Single substitutions in a minibinder against a bacterial peptide chain release factor domain-containing protein

A methionine on one helix of the target, a bacterial peptide chain release factor domain-containing protein, lies where both helices of an 82-residue minibinder meet its surface. Around it are other nonpolar side chains and a rim of glutamates, and a further target helix offers a largely hydrophobic patch. Every structure and every effect on binding described here comes from computation, and none has been measured.

Target sequence: MLEKLAHMERKYLELRDQMMDPDIISDNKRSIQISKDLSGLQTIYDLYQQYKQAHQLKKEAQEMIDTEKDFEMVDMAKEQLKESEARIQDLESKIKVALLPKDPNDEKNIYLEIRPAAGGNEAGLFAAELLRMYLGYAAKK

Starting binder sequence: NIERIQRNIITVHSLMREATSGIRENLKELKELLKTGGDIKEIIETIIDIIVLTIFLIIFRKEMKELKKEYRKVKKELERNQ

Modelled complex:
Amino acid sequence: MLEKLAHMERKYLELRDQMMDPDIISDNKRSIQISKDLSGLQTIYDLYQQYKQAHQLKKEAQEMIDTEKDFEMVDMAKEQLKESEARIQDLESKIKVALLPKDPNDEKNIYLEIRPAAGGNEAGLFAAELLRMYLGYAAKK
Amino acid sequence: NIERIQRNIITVHSLMREATSGIRENLKELKELLKTGGDIKEIIETIIDIIVLTIFLIIFRKEMKELKKEYRKVKKELERNQ
């Protein structure tokens, strides 16, 4: 399952990058086809982003449980660990359904998606994005 | 609402630990570069890395302080309304 999701993520990103190519933008046939392919991958891509975010939160919650001395914070982290585990199981079920072959007659009814920020907790964490980018850059040296 | 604050606290805690670990590792690298007479450009880059990570750590410490304050306020209000 994870290997298929990673493959579909790479394909989604490649298609999205192709839409940035001026040569493709000027070719209506190609740009329309790429847009259709992106739409077909959108639900899986969004679910996979949410899945990765839930796993990251699980890891972070466990780290806080292991290192924090404040019992109130540890108890809070234990609640979030349980919630992230339940979220992961829910996302796995949704991903399995989304990976099922689509009925061509039903295709036009099912492609609405929810923004990956459905948790809403990334608001105001712009510095976190910058730090992670910086740490990735520094490690390459 | 309160869940959002909880998730933010957990994430900022993890980022503070990553920044602290990065500073510690860069201090070790700086010590080795000075001991072995390393390239001046590498020494400058390591010092810059330490400064940048320290700035992030200061920002995250301020954010954590505010998040804990907000968490305790909201939690107290929820418990009073039970």
């Amino acid at each position: 399952m994870l290997e298929k999701l990673a493959h579909m993520e790479r394909k989604y990103l490649e298609l999205r990058d192709q839409m940035m190519d001026p040569d493709i933008i000027s070719d209506n046939k190609r740009s329309i086809q790429i847009s259709k392919d992106l739409s077909g991958l959108q639900t899986i891509y969004d679910l996979y982003q949410q899945y990765k975010q839930a796993h990251q939160l699980k890891k972070e919650a466990q780290e806080m449980i292991d290192t924090e001395k404040d019992f109130e914070m540890v108890d809070m982290a234990k609640e979030q660990l349980k919630e992230s585990e339940a979220r992961i199981q829910d996302l796995e079920s949704k991903i399995k359904v989304a990976l099922l072959p689509k009925d061509p007659n039903d295709e036009k009814n099912i492609y609405l998606e929810i923004r990956p920020a459905a948790g809403g907790n990334e608001a105001g964490l712009f510095a976190a994005e910058l730090l992670r980018m910086y740490l990735g850059y520094a490690a390459k040296k | 609402n309160i869940e959002r604050i909880q998730r933010n606290i957990i994430t900022v805690h993890s980022l503070m630990r990553e920044a602290t670990s990065g500073i510690r590792e860069n201090l070790k690298e700086l010590k080795e570069l000075l001991k072995t007479g390393g390239d001046i450009k590498e020494i400058i880059e390591t010092i810059i890395d330490i400064i940048v990570l320290t700035i992030f750590l200061i920002i995250f410490r301020k954010e954590m302080k505010e998040l804990k304050k907000e968490y305790r306020k909201v939690k107290k209000e929820l418990e009073r309304n039970q």

In the starting model, that methionine, target M76, touches Q6, I9 and I10 on the binder's first helix and Y71 on its second. The first helix also runs past target E60, E63, E79 and E83, while the second covers the patch from target A127 to Y134. Each design makes one substitution in the incumbent, the best design so far, and is compared with it. Substitutions always refer to the binder.

F60Y, in the second helix, is computed to be neutral. The tyrosine rests against target A127, A128 and L131, just as the phenylalanine does. The shared aromatic ring appears to supply what this nonpolar surface uses, with no evident benefit from the hydroxyl, and F60 is kept.

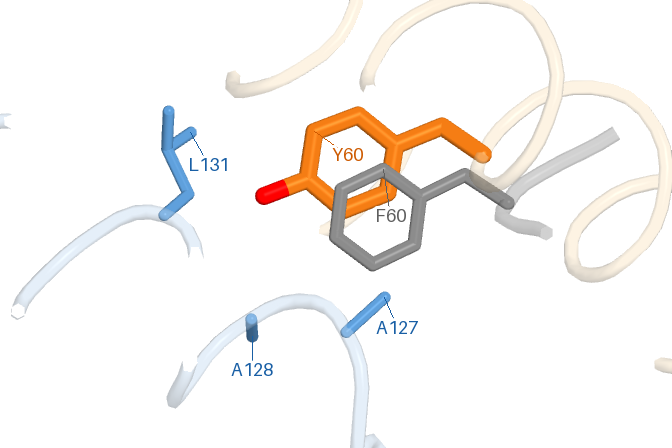
F60Y beside target A127, A128 and L131, with the old side chain in gray, the new one in orange and target residues in blue. These views use one predicted model apiece and draw its polar contacts as dashes; the text counts only contacts that most of the models share.

S14K, in the first helix, is computed to be unfavorable. The serine lies against target E60 and hydrogen bonds to target E63, whereas the lysine keeps only the E60 contact. Binder T11 also loses its hydrogen bond to E60, and binder I10 its contact with target A77. A positive charge might seem suited to these glutamates, but no salt bridge forms, and the long side chain probably disturbs a close fit. The serine stays.

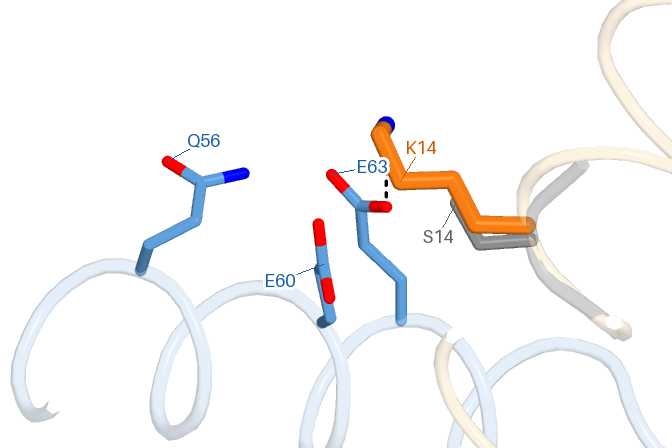
S14K with target Q56, E60 and E63.

For F56I, in the second helix, the computed effect is negligible. Phenylalanine reaches target L130 and L131, and the shorter isoleucine reaches only L131. A hydrophobic side chain with less reach seems adequate here, but it brings no advantage and is not adopted.

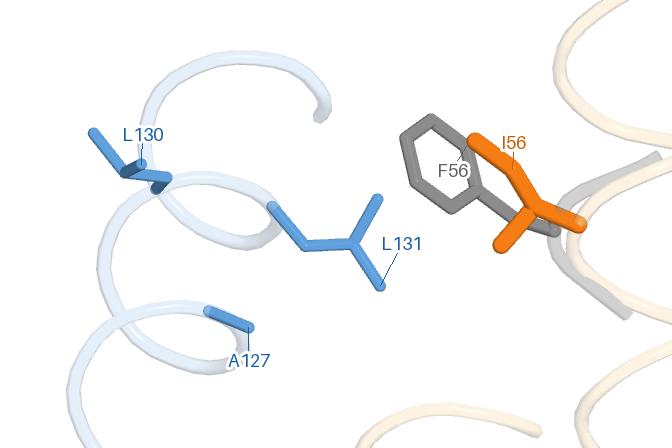
F56I with target A127, L130 and L131.

I9E, in the first helix, is computed to be strongly unfavorable. The isoleucine sits against target M76. With glutamate, the binder cannot be placed reliably on the target, so there are no new contacts to describe. A plausible cause is the cost of pressing a charged carboxylate against a nonpolar methionine on an already acidic face. The starting design remains the incumbent.

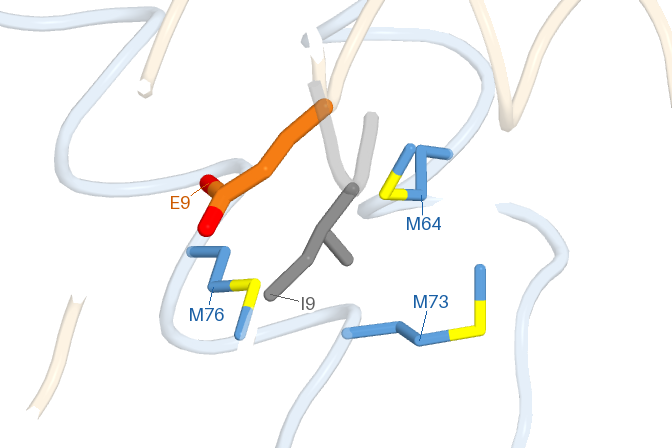
I9E with target M64, M73 and M76.

The design carrying L53F, in the second helix, is computed to be on a par with the incumbent. Leucine touches target Y134, and the larger ring extends to target L131 and L135 as well. The binder's own E63 also gains a contact with target L125. The broader footprint does not translate into better predicted binding, and the leucine is retained.

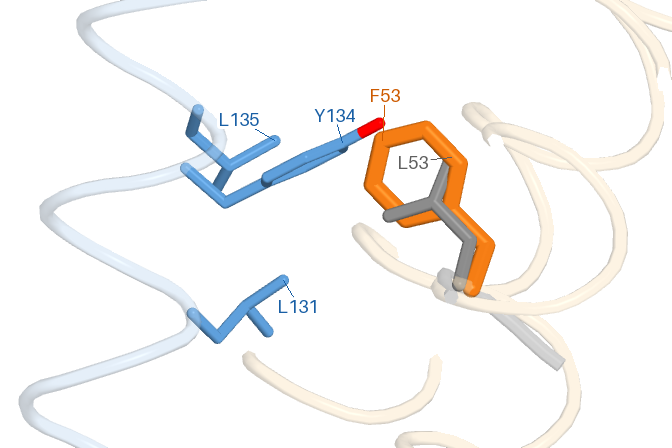
L53F with target L131, Y134 and L135.

I10V, in the first helix, is computed to be favorable. Isoleucine occupies a pocket formed by target L57, E60, A61, M76, A77 and Q80. Valine, also branched and nonpolar but one carbon smaller, gives up L57, keeps the rest and adds target M64.

Its neighbors adjust too. Binder I9 now meets M64, binder T11 settles against E60, and binder H13 hydrogen bonds to target T67, although binder Q6 loses its hydrogen bond and packing with Q80. These shifts suggest that the smaller side chain lets the helix seat more comfortably. The I10V design becomes the incumbent.

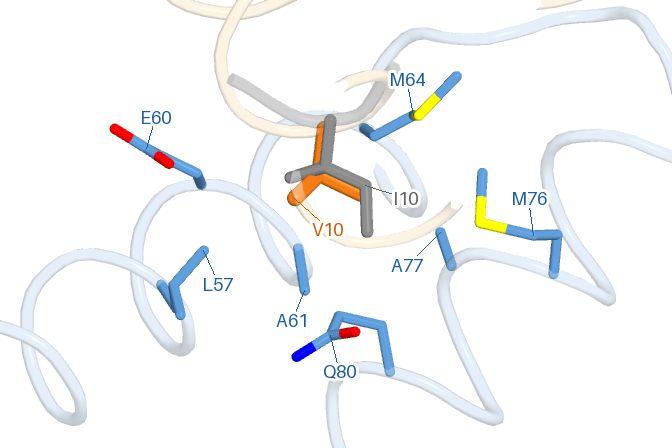
I10V with target L57, E60, A61, M64, M76, A77 and Q80.

On this background, I59F in the second helix is computed to be neutral. Isoleucine only grazes target A127, while phenylalanine makes a steady contact with it. An alanine offers little surface to a large ring, which may be why the closer approach counts for so little. The substitution is not carried forward.

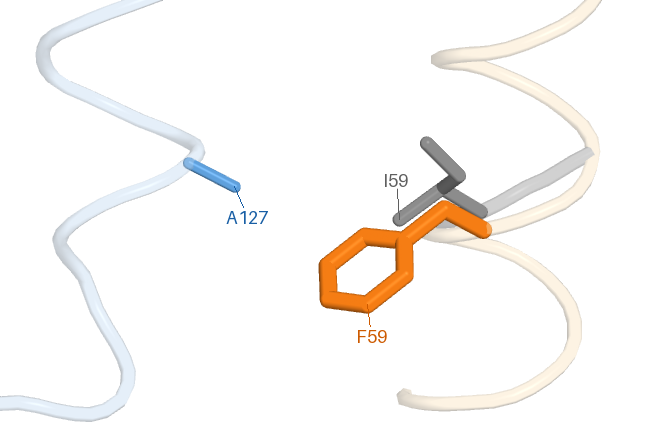
I59F with target A127.

E66R, a charge reversal in the second helix, makes no appreciable computed difference. Neither side chain has a lasting contact with the target. A salt bridge appears elsewhere, between binder R7 and target E83, without improving the design as a whole, and E66 is kept.

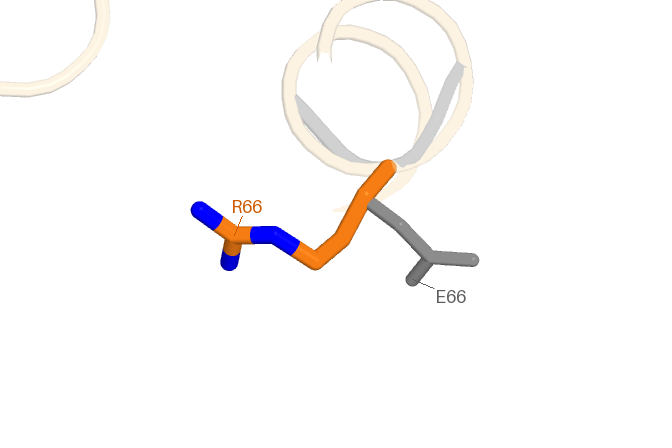
E66R, with no target residue near enough to be drawn.

N8T, in the first helix, is computed to be neutral as well. Asparagine brushes target N121, E122 and A123, whereas threonine, which carries a methyl group, leans on the target loop residue L125. Meanwhile binder Q6 loses its hydrogen bond to target E79, and binder V10 loses touch with target M64 and A77. The gain and the losses may offset one another, and the incumbent stands.

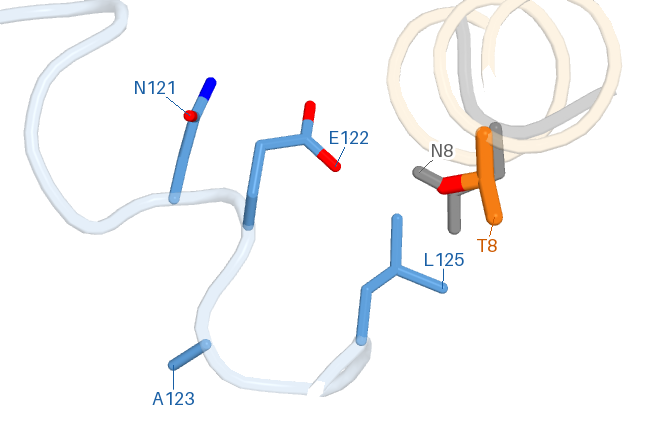
N8T with target N121, E122, A123 and L125.

Shortening a second-helix side chain with I48V leaves predicted binding essentially unchanged. Both residues make only glancing contact with target Y134, so the missing carbon presumably contributes little to the interface. The isoleucine stays.

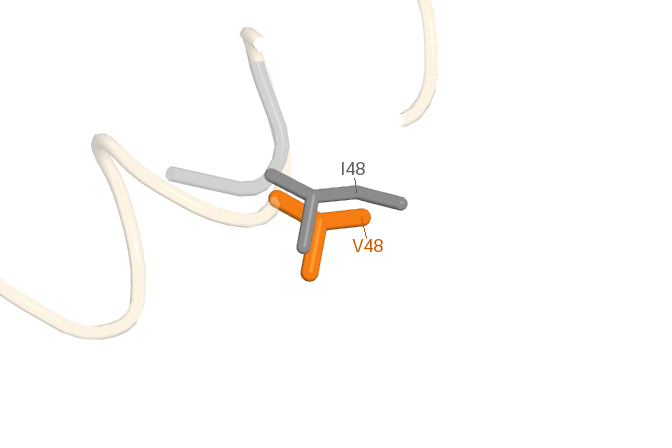
I48V, with no target residue close enough to appear.

V10S, in the first helix, is computed to be strongly unfavorable. Serine hydrogen bonds to target E60 and Q80 and still lies against E60, but it gives up valine's packing with target A61, M64, M76, A77 and Q80. Binder T11 also stops packing against E60. The new hydrogen bonds apparently cannot compensate for leaving a largely nonpolar pocket underfilled, so the benefit of a smaller residue here has limits. Valine is retained.

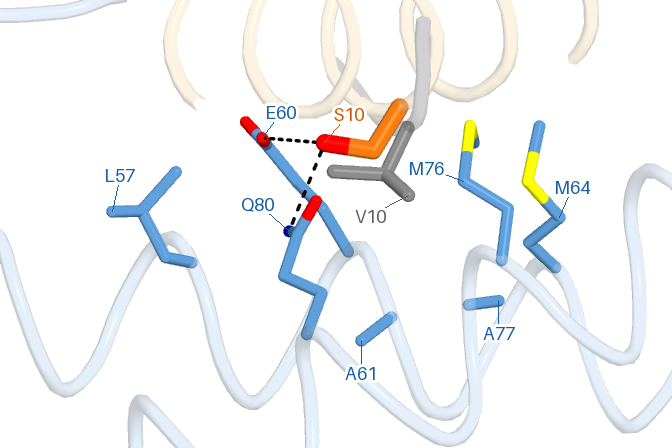
V10S with target L57, E60, A61, M64, M76, A77 and Q80.

The computed effect of R7Y, in the first helix, is also strongly unfavorable. Tyrosine preserves arginine's contact with target L57 and adds target E122. Binder Q6 regains its hydrogen bond and packing with target Q80, binder V10 trades target A77 for L57, and binder T11 no longer packs against target E60.

This partly reverses the rearrangement seen with I10V, hinting that the rigid ring shifts the helix. Removing a positive charge near target glutamates may also matter, though the contacts alone do not explain so large a penalty. R7 is kept.

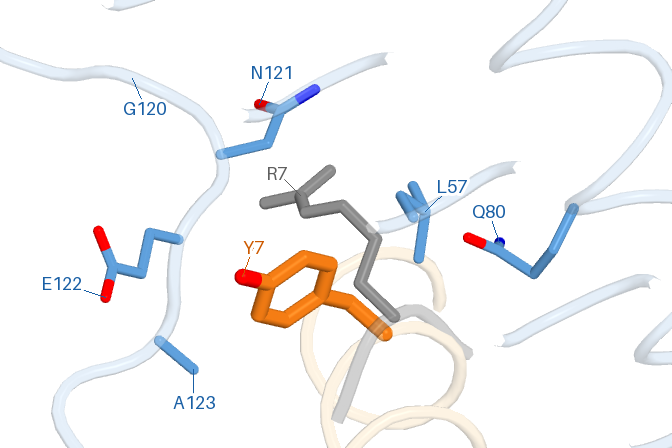
R7Y with target L57, Q80, G120, N121, E122 and A123.

K75Y, toward the end of the second helix, is computed to be unfavorable. The lysine forms a salt bridge with target E72 in the starting model, but it has no steady target contact in the incumbent, and neither does the tyrosine. Direct contacts therefore do not account for the result. Loss of longer-range attraction to the acidic surface is one possibility. The lysine remains.

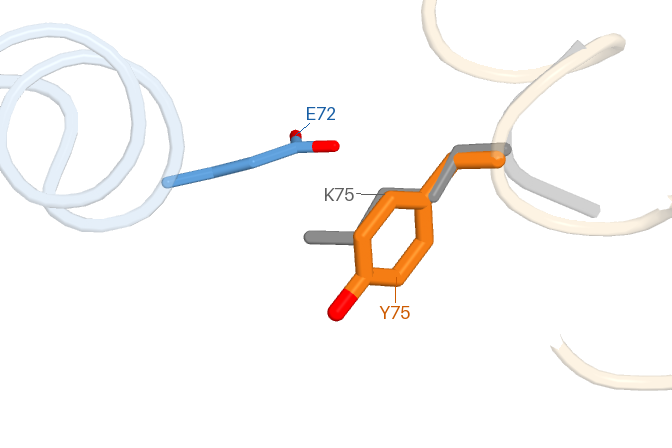
K75Y with target E72.

Q6R, early in the first helix, is computed to be favorable. Glutamine touches target M76 and hydrogen bonds to target E79. Arginine keeps the M76 contact, lies along E79 and forms salt bridges with both E79 and target E83. Binder R7 also pairs with E83, and binder E3 now packs against that residue without the earlier close approach of like charges, while binder V10 loses its contact with target M64.

Arginine seems to suit this boundary between nonpolar and acidic surface, since its aliphatic stem can cover the methionine while its charged tip reaches the glutamates. The Q6R/I10V design becomes the incumbent.

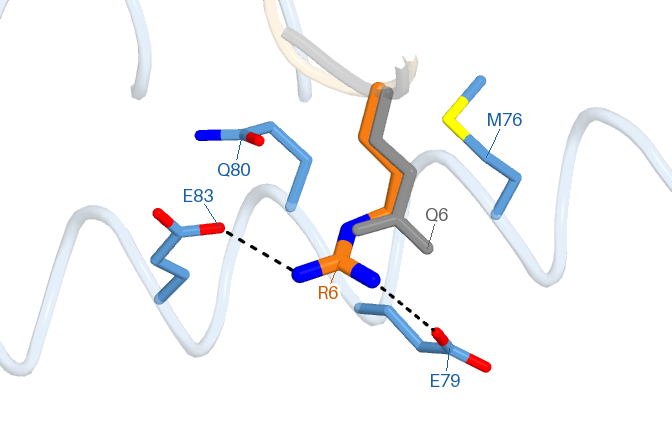
Q6R with target M76, E79, Q80 and E83.

G22A, further along the first helix, is computed to be neutral. Glycine has no persistent partner on the target, and alanine's methyl group only skims target L135. Alanine generally stabilizes a helix relative to glycine, but no such benefit shows in the predicted binding, and the substitution is not adopted.

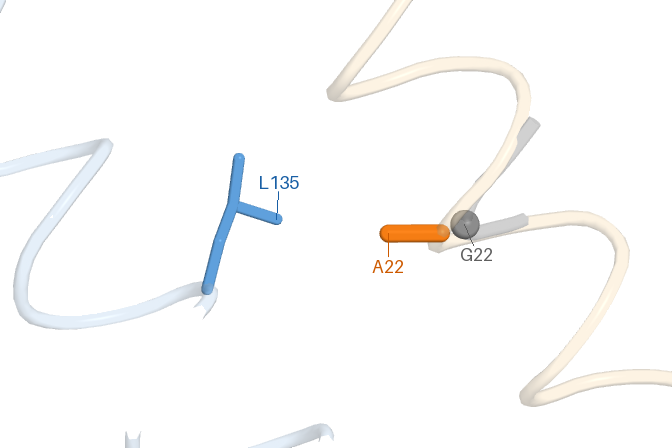
G22A with target L135.

With S14N, in the first helix, the computed outcome is strongly unfavorable. Serine's packing against target E60 and its hydrogen bond to target E63 give way to a hydrogen bond with the E60 backbone. Binder I9 loses target M64, and binder V10 gains M64 but loses target A61 and M76. Binder R6 picks up target Q80, while the charge of binder E3 again comes close to that of target E83.

Like lysine, asparagine is larger than serine, forfeits the bond to E63 and alters the contacts of binder position 10. Both results suggest that there is little spare room at position 14. The incumbent keeps its serine.

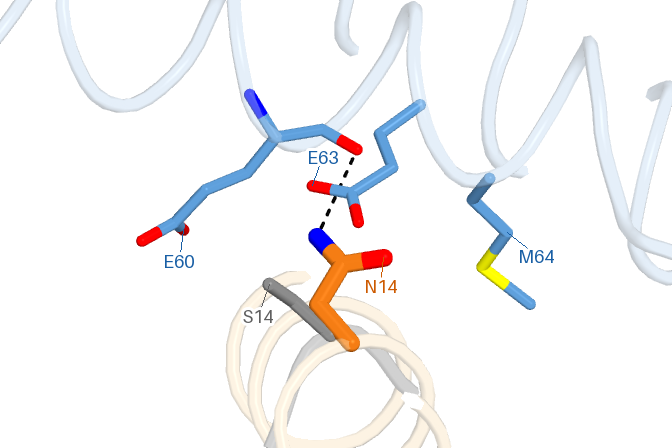
S14N with target E60, E63 and M64.

E18Q, in the first helix, is computed to have no appreciable effect. Glutamate and glutamine are similar in shape, and both rest against target L135, a contact that appears indifferent to charge. The glutamate is retained.

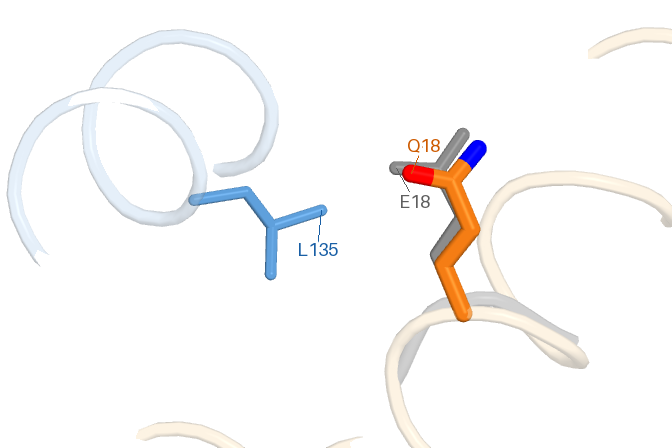
E18Q with target L135.

The best design overall is Q6R/I10V. Relative to the starting binder, this pair of substitutions is computed to be strongly favorable, and the interface is modelled with confidence.

Final binder sequence: NIERIRRNIVTVHSLMREATSGIRENLKELKELLKTGGDIKEIIETIIDIIVLTIFLIIFRKEMKELKKEYRKVKKELERNQ

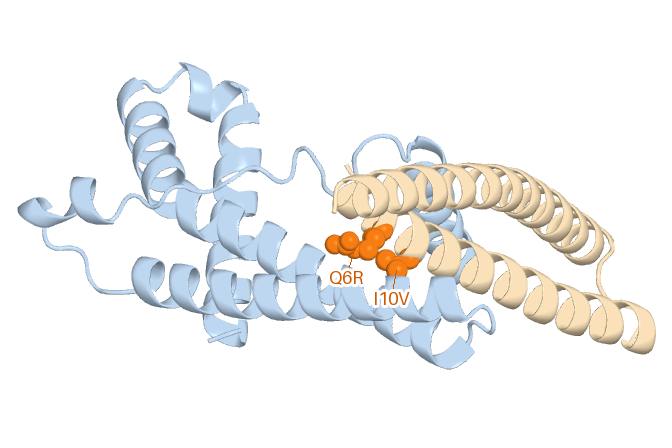
The final complex, with the target in pale blue, the binder in pale orange and the side chains changed by Q6R/I10V as orange spheres.

Against this target, the predictions favor a closely seated first helix with a nonpolar center. Binder position 10 does best with a compact hydrophobic residue in the pocket around target A61, M76 and A77, where valine surpasses isoleucine and serine falls far short. Binder I9 covers target M64 and M76, and an acidic residue there should be avoided. At binder position 14, the preference is for a small serine that hydrogen bonds to target E63, rather than lysine or asparagine. The acidic rim is best matched by arginine at binder position 6, facing target E79 and E83, and by keeping binder R7 and K75 instead of tyrosines.

The modelled interface also draws on binder residues that are not varied here: T11, H13 and R17 make polar contacts along the first helix, L15 and V52 meet the hydrophobic patch, D49 hydrogen bonds to target Y134, and K68, Y71 and R72 engage the region from target D70 to M76. On the patch, binder positions 53, 56, 59 and 60 accept the nonpolar or aromatic alternatives tried, but added bulk brings no predicted gain. The predictions favor a precise fit beside target M76 and complementary charge around it over simply adding contacts.